# A nanobody against a Rhizobium PaaA-like domain

A tryptophan on a helix marks this site on the target, a PaaA-like N-terminal domain-containing protein from Rhizobium. The site also takes in a strand and a second helix bearing acidic and hydrophobic side chains.

Target sequence: MHYFKPSLKRSHQVFVAGDGSIWIGKDSGKSKKIIQSPPPWVTGLVSKLDGEHTIPRILSELKSERYDLTKCDVQDFVSALAGCGLIEES

Starting nanobody: EVQLVESGGGLVQAGGSLGLSCSASGLRFSTYSFGWYRQAPGKQREFVARIDMFNETNYADTVKGRFTISRDNAKNTVYLQMNSLKPEDTAVYYCSSRLLFQPDYWGQGTLVTVSS

Predicted complex (target, then binder):
């Protein structure tokens, strides 16, 4: 399954904690998921999951930030998030 | 090339503890889920534990409360801490990776023998 303009679910917010971990949670604050010790490209990728960027554009922007990624790396990460129920279906 | 290499297996007395490691290379570690499986002689391979990208875990009922799976994204390593070991835990333990739309990868296994 490939997404045109992947977006995190609208019910969820993202922030980067002081230790560098990425927190993805609902507005209620009860259900949060945490990526511990993420590589910097993961932080960059998650910040672009706003429904406004195509996969090729996400890849292009990450490459301009000097991350050595393939299109498959971006697609795989989005798929992993989708498998955990964190990606909007539209 | 993707490689998963298990280590830490050996002989231990019942009631003892043993820690296993699985070193992963050739993949984007943070993206993957990982699991431990085991196979005793003459038996089918069975699920032991798994951990996803958010450190959320699942365990087989037979190991709950005794085994702990963990991961360290900085070291590209998955761990299985095994406490209160029993002779029935004797098996070859395999590390496995999983990602939607990718093949599952498997290590060669590490032997754990629990003597009474």
């Amino acid at each position: 399954m490939h997404y045109f303009k992947p977006s995190l679910k609208r019910s969820h917010q993202v922030f980067v904690a002081g230790d560098g971990s990425i927190w993805i949670g609902k507005d209620s604050g009860k259900s949060k998921k945490i990526i511990q010790s993420p590589p910097p490209w993961v932080t960059g990728l998650v910040s672009k999951l706003d429904g406004e960027h195509t996969i090729p554009r996400i890849l292009s922007e990450l490459k301009s930030e000097r991350y050595d990624l393939t299109k498959c790396d971006v697609q795989d990460f989005v798929s992993a998030l989708a498998g955990c129920g964190l990606i909007e279906e539209s | 090339e993707v490689q998963l290499v298990e280590s830490g297996g050996g002989l231990v007395q019942a009631g003892g503890s043993l820690g296993l490691s699985c070193s992963a290379s050739g993949l984007r570690f943070s993206t993957y889920s990982f699991g431990w499986y085991r196979q005793a002689p003459g038996k089918q391979r069975e699920f032991v534990a798994r951990i996803d990208m958010f450190n959320e875990t699942n365990y087989a009922d037979t190991v709950k409360g005794r085994f702990t799976i963990s991961r360290d994204n900085a070291k590209n390593t998955v761990y299985l801490q095994m406490n209160s070991l029993k002779p029935e835990d004797t098996a070859v333990y395999y590390c496995s990776s999983r990602l939607l739309f990718q093949p599952d990868y498997w290590g060669q296994g590490t032997l754990v023998t629990v003597s009474s």

Every structure and every effect on binding here is computed, not measured. Numbering is sequential along each chain and follows no antibody scheme. All swaps are in the binder, each made on the current lead, the best design so far.

## CDR2 and CDR3 against strand and helix

The first candidate changes phenylalanine 54 to tryptophan and glutamate 56 to aspartate, and is predicted to bind far more weakly than the starting design. In the lead's CDR2, Phe54 nestles among the target's Lys33, Ile34, Ile35, Cys84 and Leu86, while Glu56 forms a salt bridge with Lys33. The variant has no reliable pose. A bulkier ring or a shorter acid could be responsible.

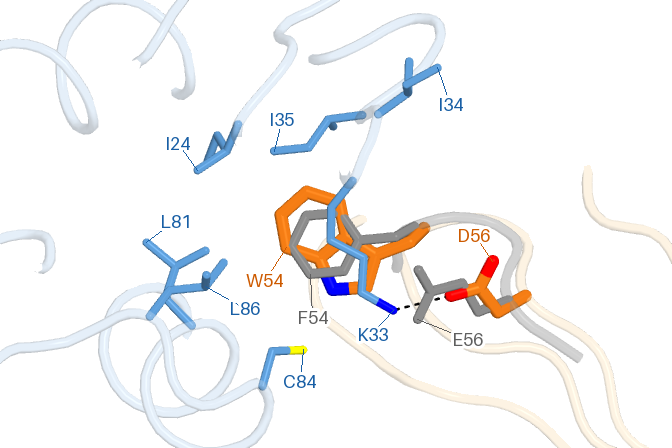
Phenylalanine 54 to tryptophan and glutamate 56 to aspartate, with old side chains gray, new ones orange, and target residues, including Lys33 and Ile35, blue. Here and below, any dashes link polar atoms that lie close in one sampled model; the text counts only contacts that most of the models share.

Changing leucine 99 to serine likely makes a much looser binder. In CDR3, Leu99 rests against the target's Asp76 and Ala80. Serine is probably too small and polar to cover that stretch of helix, and no convincing complex emerges.

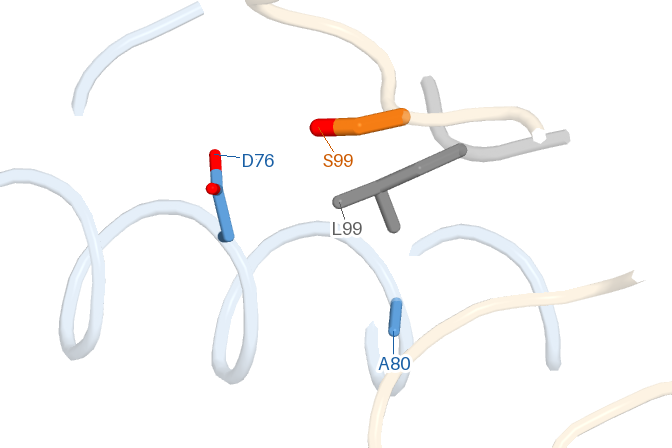
Leucine 99 to serine, beside target Asp76 and Ala80.

When the swap is aspartate 52 to valine, predicted affinity falls sharply. The binder's Asp52 only grazes the target's Cys84, so contacts do not explain why the pose becomes uncertain. The aspartate may help shape CDR2.

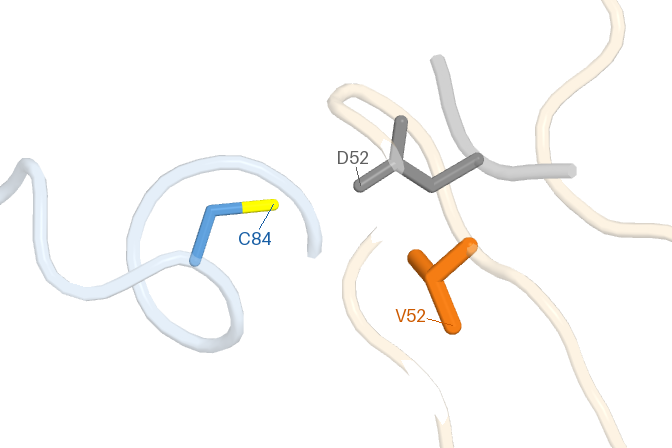
Aspartate 52 to valine, near target Cys84.

The candidate with glutamate 56 to serine and leucine 99 to tyrosine is modelled as binding far more weakly. It removes the charge that pairs with the target's Lys33 and puts a large ring where leucine meets the helix. No dependable pose remains, and the two effects cannot be separated.

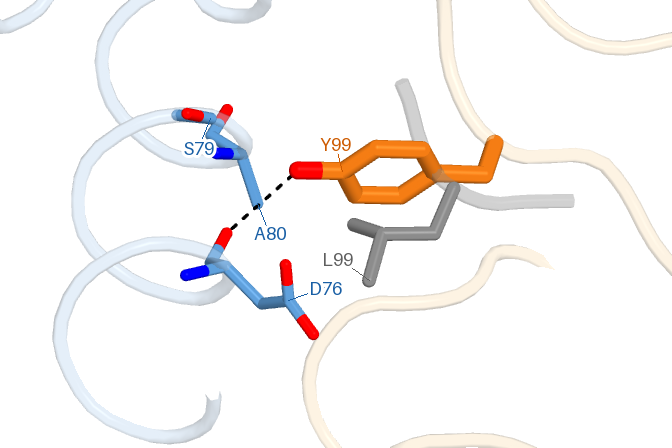
Leucine 99 to tyrosine, with target Asp76, Ser79 and Ala80.

Swapping phenylalanine 101 to serine and glutamine 102 to threonine is expected to loosen binding greatly. In the lead's CDR3, Phe101 lies on the target's Met1 and Gln102 hydrogen-bonds to its Asp76. The shorter replacements may reach neither partner, though the pose is too uncertain to tell.

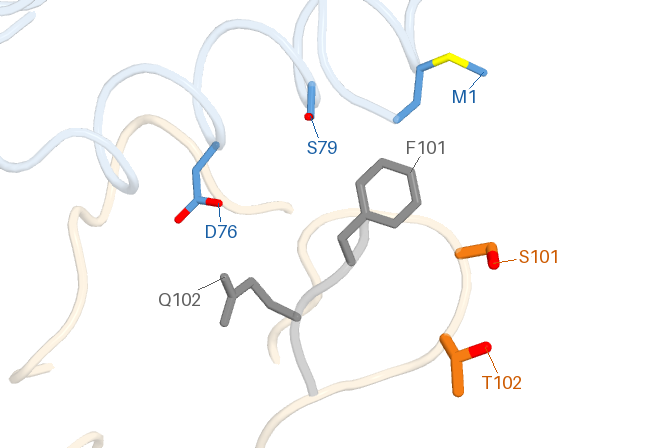
Phenylalanine 101 to serine and glutamine 102 to threonine, laid onto the earlier pose beside target Met1 and Asp76.

With leucine 100 to glycine, computed affinity drops steeply. The binder's Leu100 merely brushes the target's Ser79, too little to explain the loss of a settled pose. Glycine may leave CDR3 too flexible.

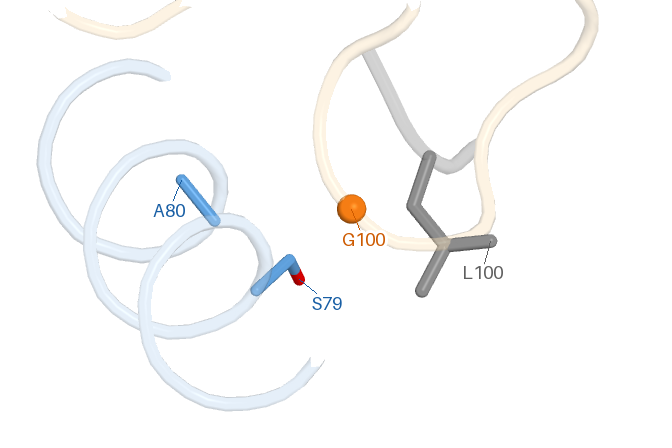
Leucine 100 to glycine, near target Ser79 and Ala80.

## CDR2 around the target's Lys33

The glutamate 56 to glycine candidate is predicted to bind more weakly than the current lead, still the starting design. The salt bridge to the target's Lys33 disappears, and glycine makes no lasting contact. The binder's framework Asn73 also leaves the target's Ser37. The charge pair probably helps in this lead, although added flexibility could matter too.

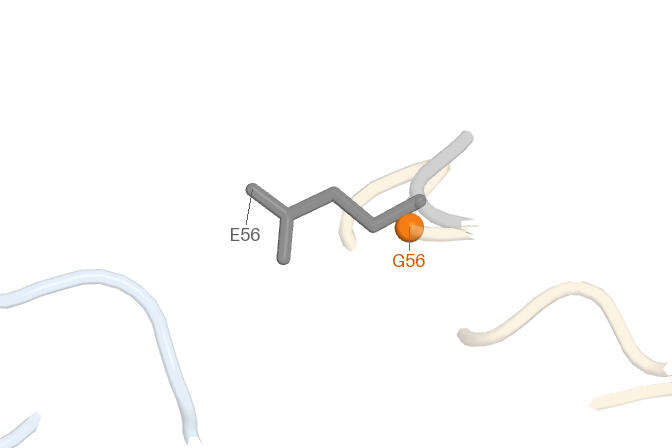
Glutamate 56 to glycine, with the old binder laid onto the new pose and no target residue close enough to draw.

Changing phenylalanine 54 to leucine likely makes this lead a much looser binder. Leucine still meets the target's Lys33, Ile35, Cys84 and Leu86, while packing on Ile34 gives way to a backbone hydrogen bond. The binder's Asn73 again loses the target's Ser37. These modest changes do not readily explain so large a drop.

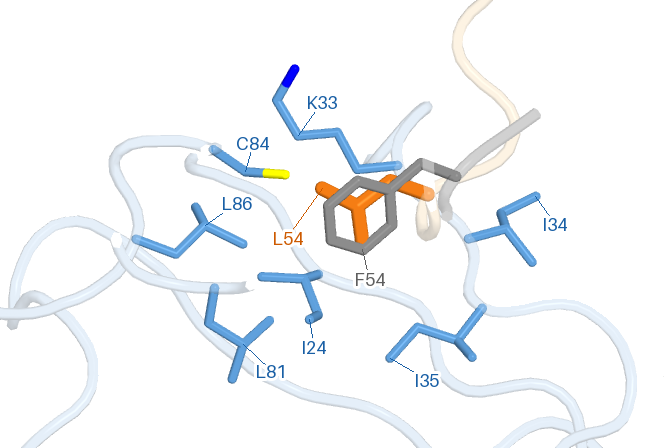
Phenylalanine 54 to leucine, among target Lys33, Ile34, Ile35, Cys84 and Leu86.

When phenylalanine 54 to tyrosine goes in with leucine 100 to methionine, predicted affinity plunges. Tyrosine brings a hydroxyl to a largely hydrophobic patch, and methionine alters a CDR3 position that hardly reaches the target. Either might account for the lack of a trustworthy pose.

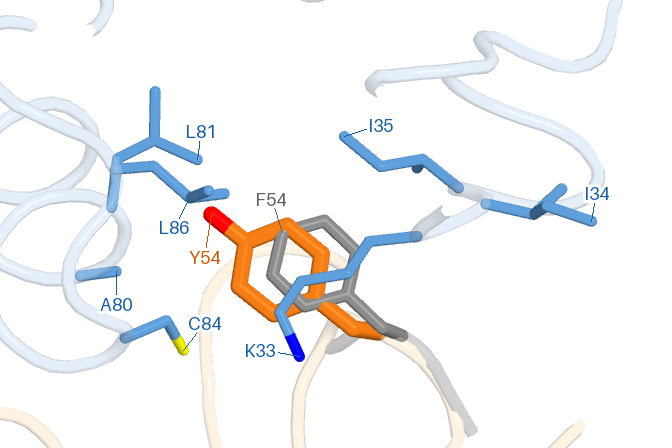
Phenylalanine 54 to tyrosine, laid onto the earlier pose among target Ile35, Leu81 and Leu86.

## The acidic helix and the hydrophobic patch

The glutamine 102 to arginine candidate is predicted to bind more tightly and becomes the current lead. A hydrogen bond to the target's Asp76 turns into a salt bridge. Arginine's long, positive side chain plausibly suits this carboxylate better than a neutral amide does.

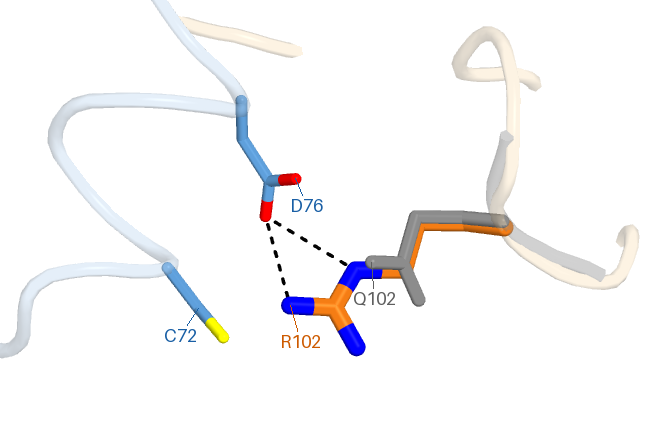
Glutamine 102 to arginine, with target Cys72 and Asp76.

Phenylalanine 54 to leucine, now made alongside Arg102, likely gives a tighter binder and is carried forward. Leucine sits against the target's Lys33, Ile35, Cys84 and Leu86, giving up the packing on Ile34. The binder's Met53 gains the target's Cys84, while its Ser30 and Asn73 lose their packing on the target's Pro39 and Ser37. The same swap fares far worse alongside Gln102, so its value depends on context. Perhaps the new salt bridge favors a seating that suits the smaller side chain.

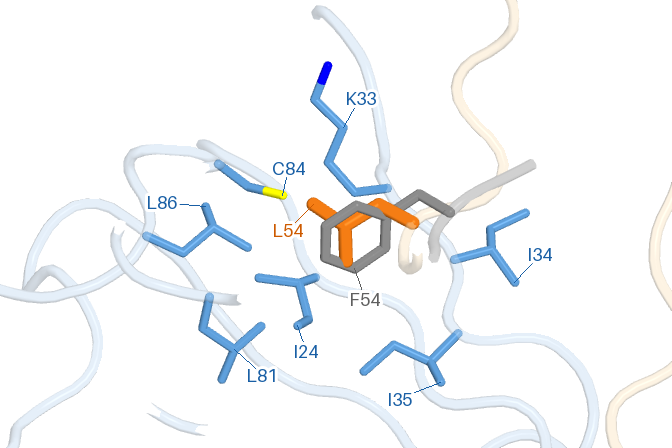
Phenylalanine 54 to leucine, with target Lys33, Ile35, Cys84 and Leu86.

## CDR1 around the target's Trp41

With arginine 28 to serine, modelled affinity falls a long way. The binder's Arg28 lies against the target's Trp41 and Asp73, forms a salt bridge with that aspartate, and hydrogen-bonds to the backbone of Asp68. Serine keeps none of this. New packing by the binder's Asp52 and Leu99 apparently cannot compensate.

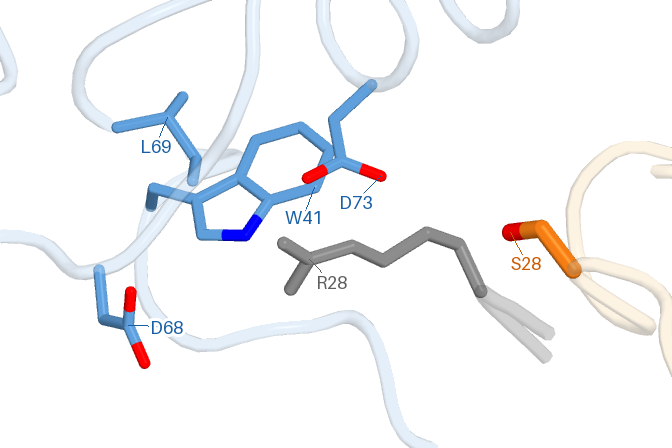
Arginine 28 to serine, with target Trp41, Asp68 and Asp73.

The candidate with serine 30 to alanine and phenylalanine 101 to histidine is computed to bind more tightly, and both swaps join the lead. Ala30 settles on the target's Pro39, which serine only skims, and the binder's Asn73 regains the target's Ser37. Binder position 101 stays in marginal contact with the target's Met1. A methyl group against proline is a plausible gain, but neither swap is tested alone.

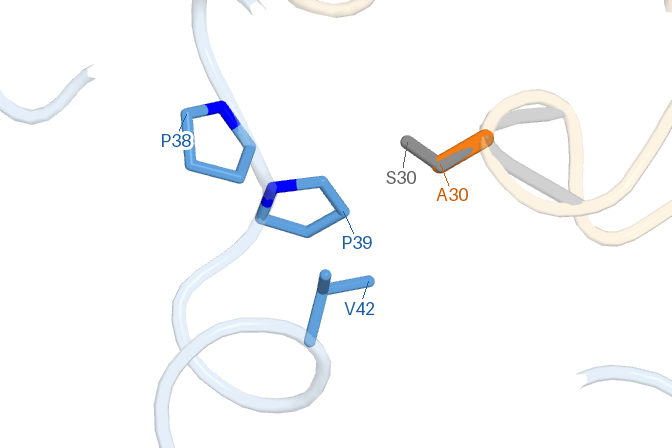
Serine 30 to alanine, beside target Pro38, Pro39 and Val42.

## CDR2 around the target's Cys84

Swapping leucine 54 to glutamate and histidine 101 to lysine is expected to loosen binding severely. The variant cannot be placed with confidence. Burying a charge near the target's Ile35, Cys84 and Leu86 is probably costly, though the lysine at the rim may contribute.

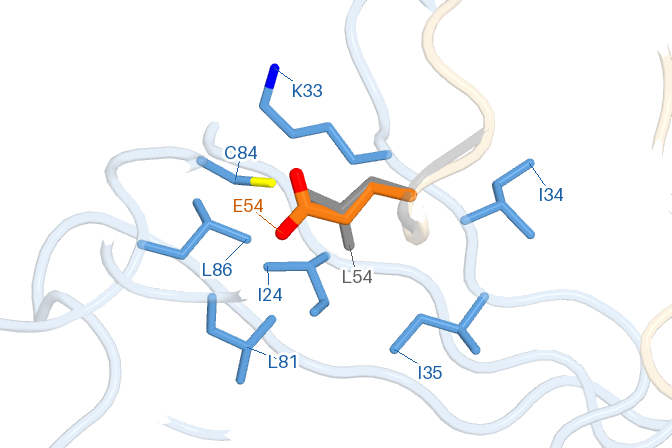
Leucine 54 to glutamate, laid onto the earlier pose among target Ile35, Cys84 and Leu86.

When aspartate 52 changes to tyrosine, predicted affinity falls. A glancing contact with the target's Cys84 goes, and the ring finds no stable partner. As with valine here, the result suggests an indirect role for the aspartate in the loop.

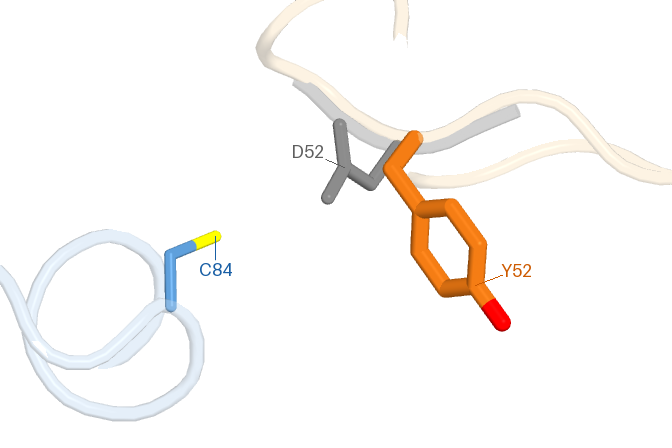
Aspartate 52 to tyrosine, near target Cys84.

The candidate with leucine 54 to aspartate and leucine 99 to valine is modelled as far weaker, with no clear pose. It offers another acid to the hydrophobic patch and shortens the side chain resting on the target's Asp76. Both could hurt.

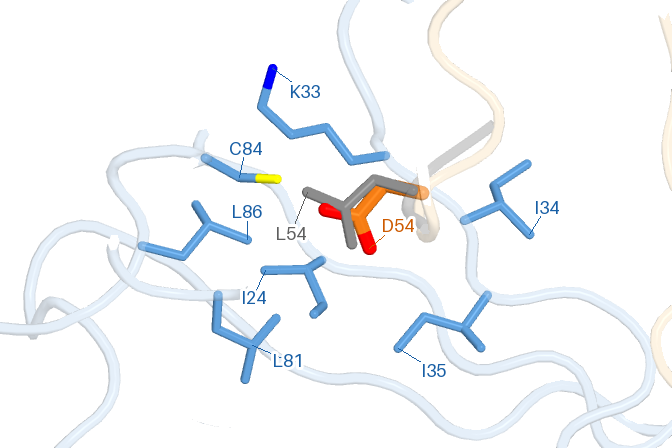
Leucine 54 to aspartate, laid onto the earlier pose among target Lys33, Ile35 and Leu86.

## The target's charged side chains

Changing arginine 102 to glycine likely makes a looser binder. The salt bridge to the target's Asp76 vanishes and nothing replaces it, which supports the value of a positive charge here.

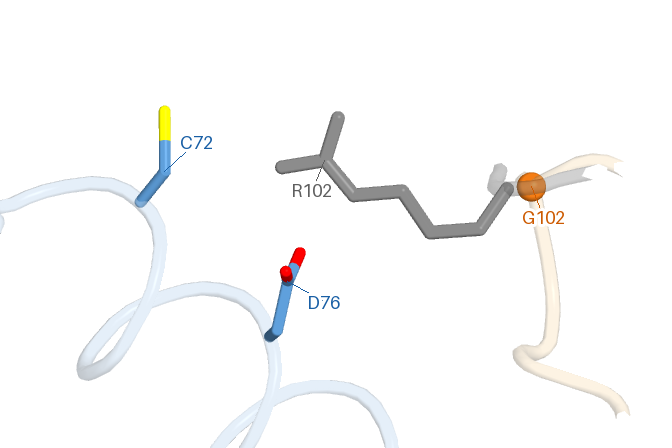
Arginine 102 to glycine, with target Cys72 and Asp76.

With arginine 28 to isoleucine and leucine 54 to isoleucine, computed affinity declines. The binder's Ile28 still touches the target's Trp41 and Asp73 but makes neither the salt bridge nor the hydrogen bond. Its Ile54 loses the target's Ile35, perhaps because the side chain branches earlier. Elsewhere in the binder, Ala30 and Asn73 lose packing while Asp52 gains some. Neither swap can be singled out.

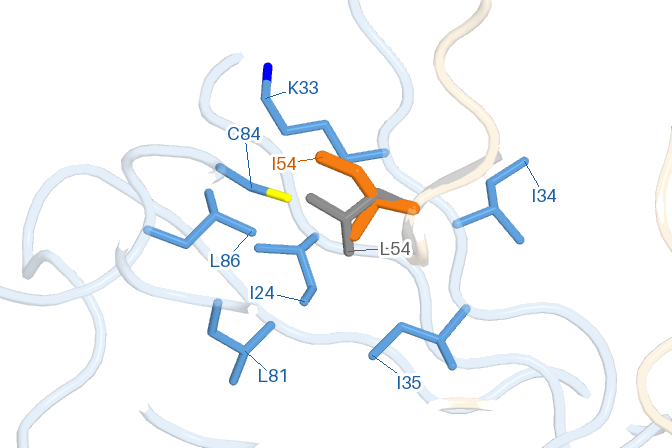
Leucine 54 to isoleucine, among target Lys33, Ile34, Ile35 and Cys84.

The glutamate 56 to valine candidate is predicted to bind about as well as the current lead, which stays unchanged. In this lead, Glu56 only skirts the target's Lys32 and Lys33, and valine likewise brushes Lys33. With the starting salt bridge already absent, there is probably little to lose.

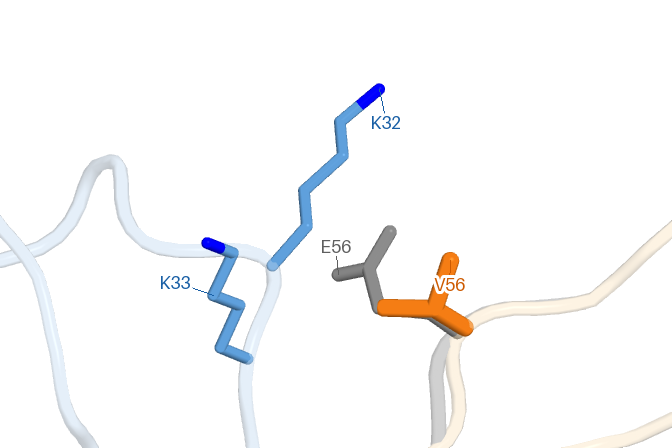
Glutamate 56 to valine, near target Lys32 and Lys33.

## The whole interface

The best design carries serine 30 to alanine, phenylalanine 54 to leucine, phenylalanine 101 to histidine and glutamine 102 to arginine. It is predicted to bind far better than the start, with a confidently modelled interface.

Final nanobody: EVQLVESGGGLVQAGGSLGLSCSASGLRFATYSFGWYRQAPGKQREFVARIDMLNETNYADTVKGRFTISRDNAKNTVYLQMNSLKPEDTAVYYCSSRLLHRPDYWGQGTLVTVSS

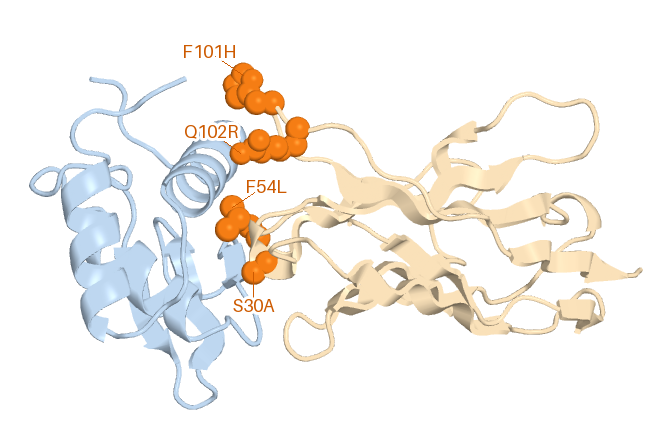
The final complex, with the target pale blue, the binder pale orange and the side chains that differ from the start as orange spheres.

The predictions favor a binder that meets the target's acidic helix with arginines: Arg28 against Trp41 and Asp73, and Arg102 against Asp76. They also favor hydrophobic side chains in CDR2, with Met53 on the target's Phe77, Ala80, Leu81 and Cys84, and Leu54 between strand and helix. Leucine outperforms phenylalanine there only with Arg102 present.

Around these, the favored binder keeps Thr31 and Leu99 on the helix, and framework Asn73 by the target's Gln36 and Ser37. A small Ala30 against the target's Pro39 is favored together with His101, and binder position 56 tolerates valine in the final design.

The predictions argue against removing either arginine, shrinking Leu99 to serine, or assuming that lightly contacting binder residues such as Asp52 and Leu100 are free to change. Acids and larger rings at binder position 54 also look unfavorable, although each is tried only alongside another swap.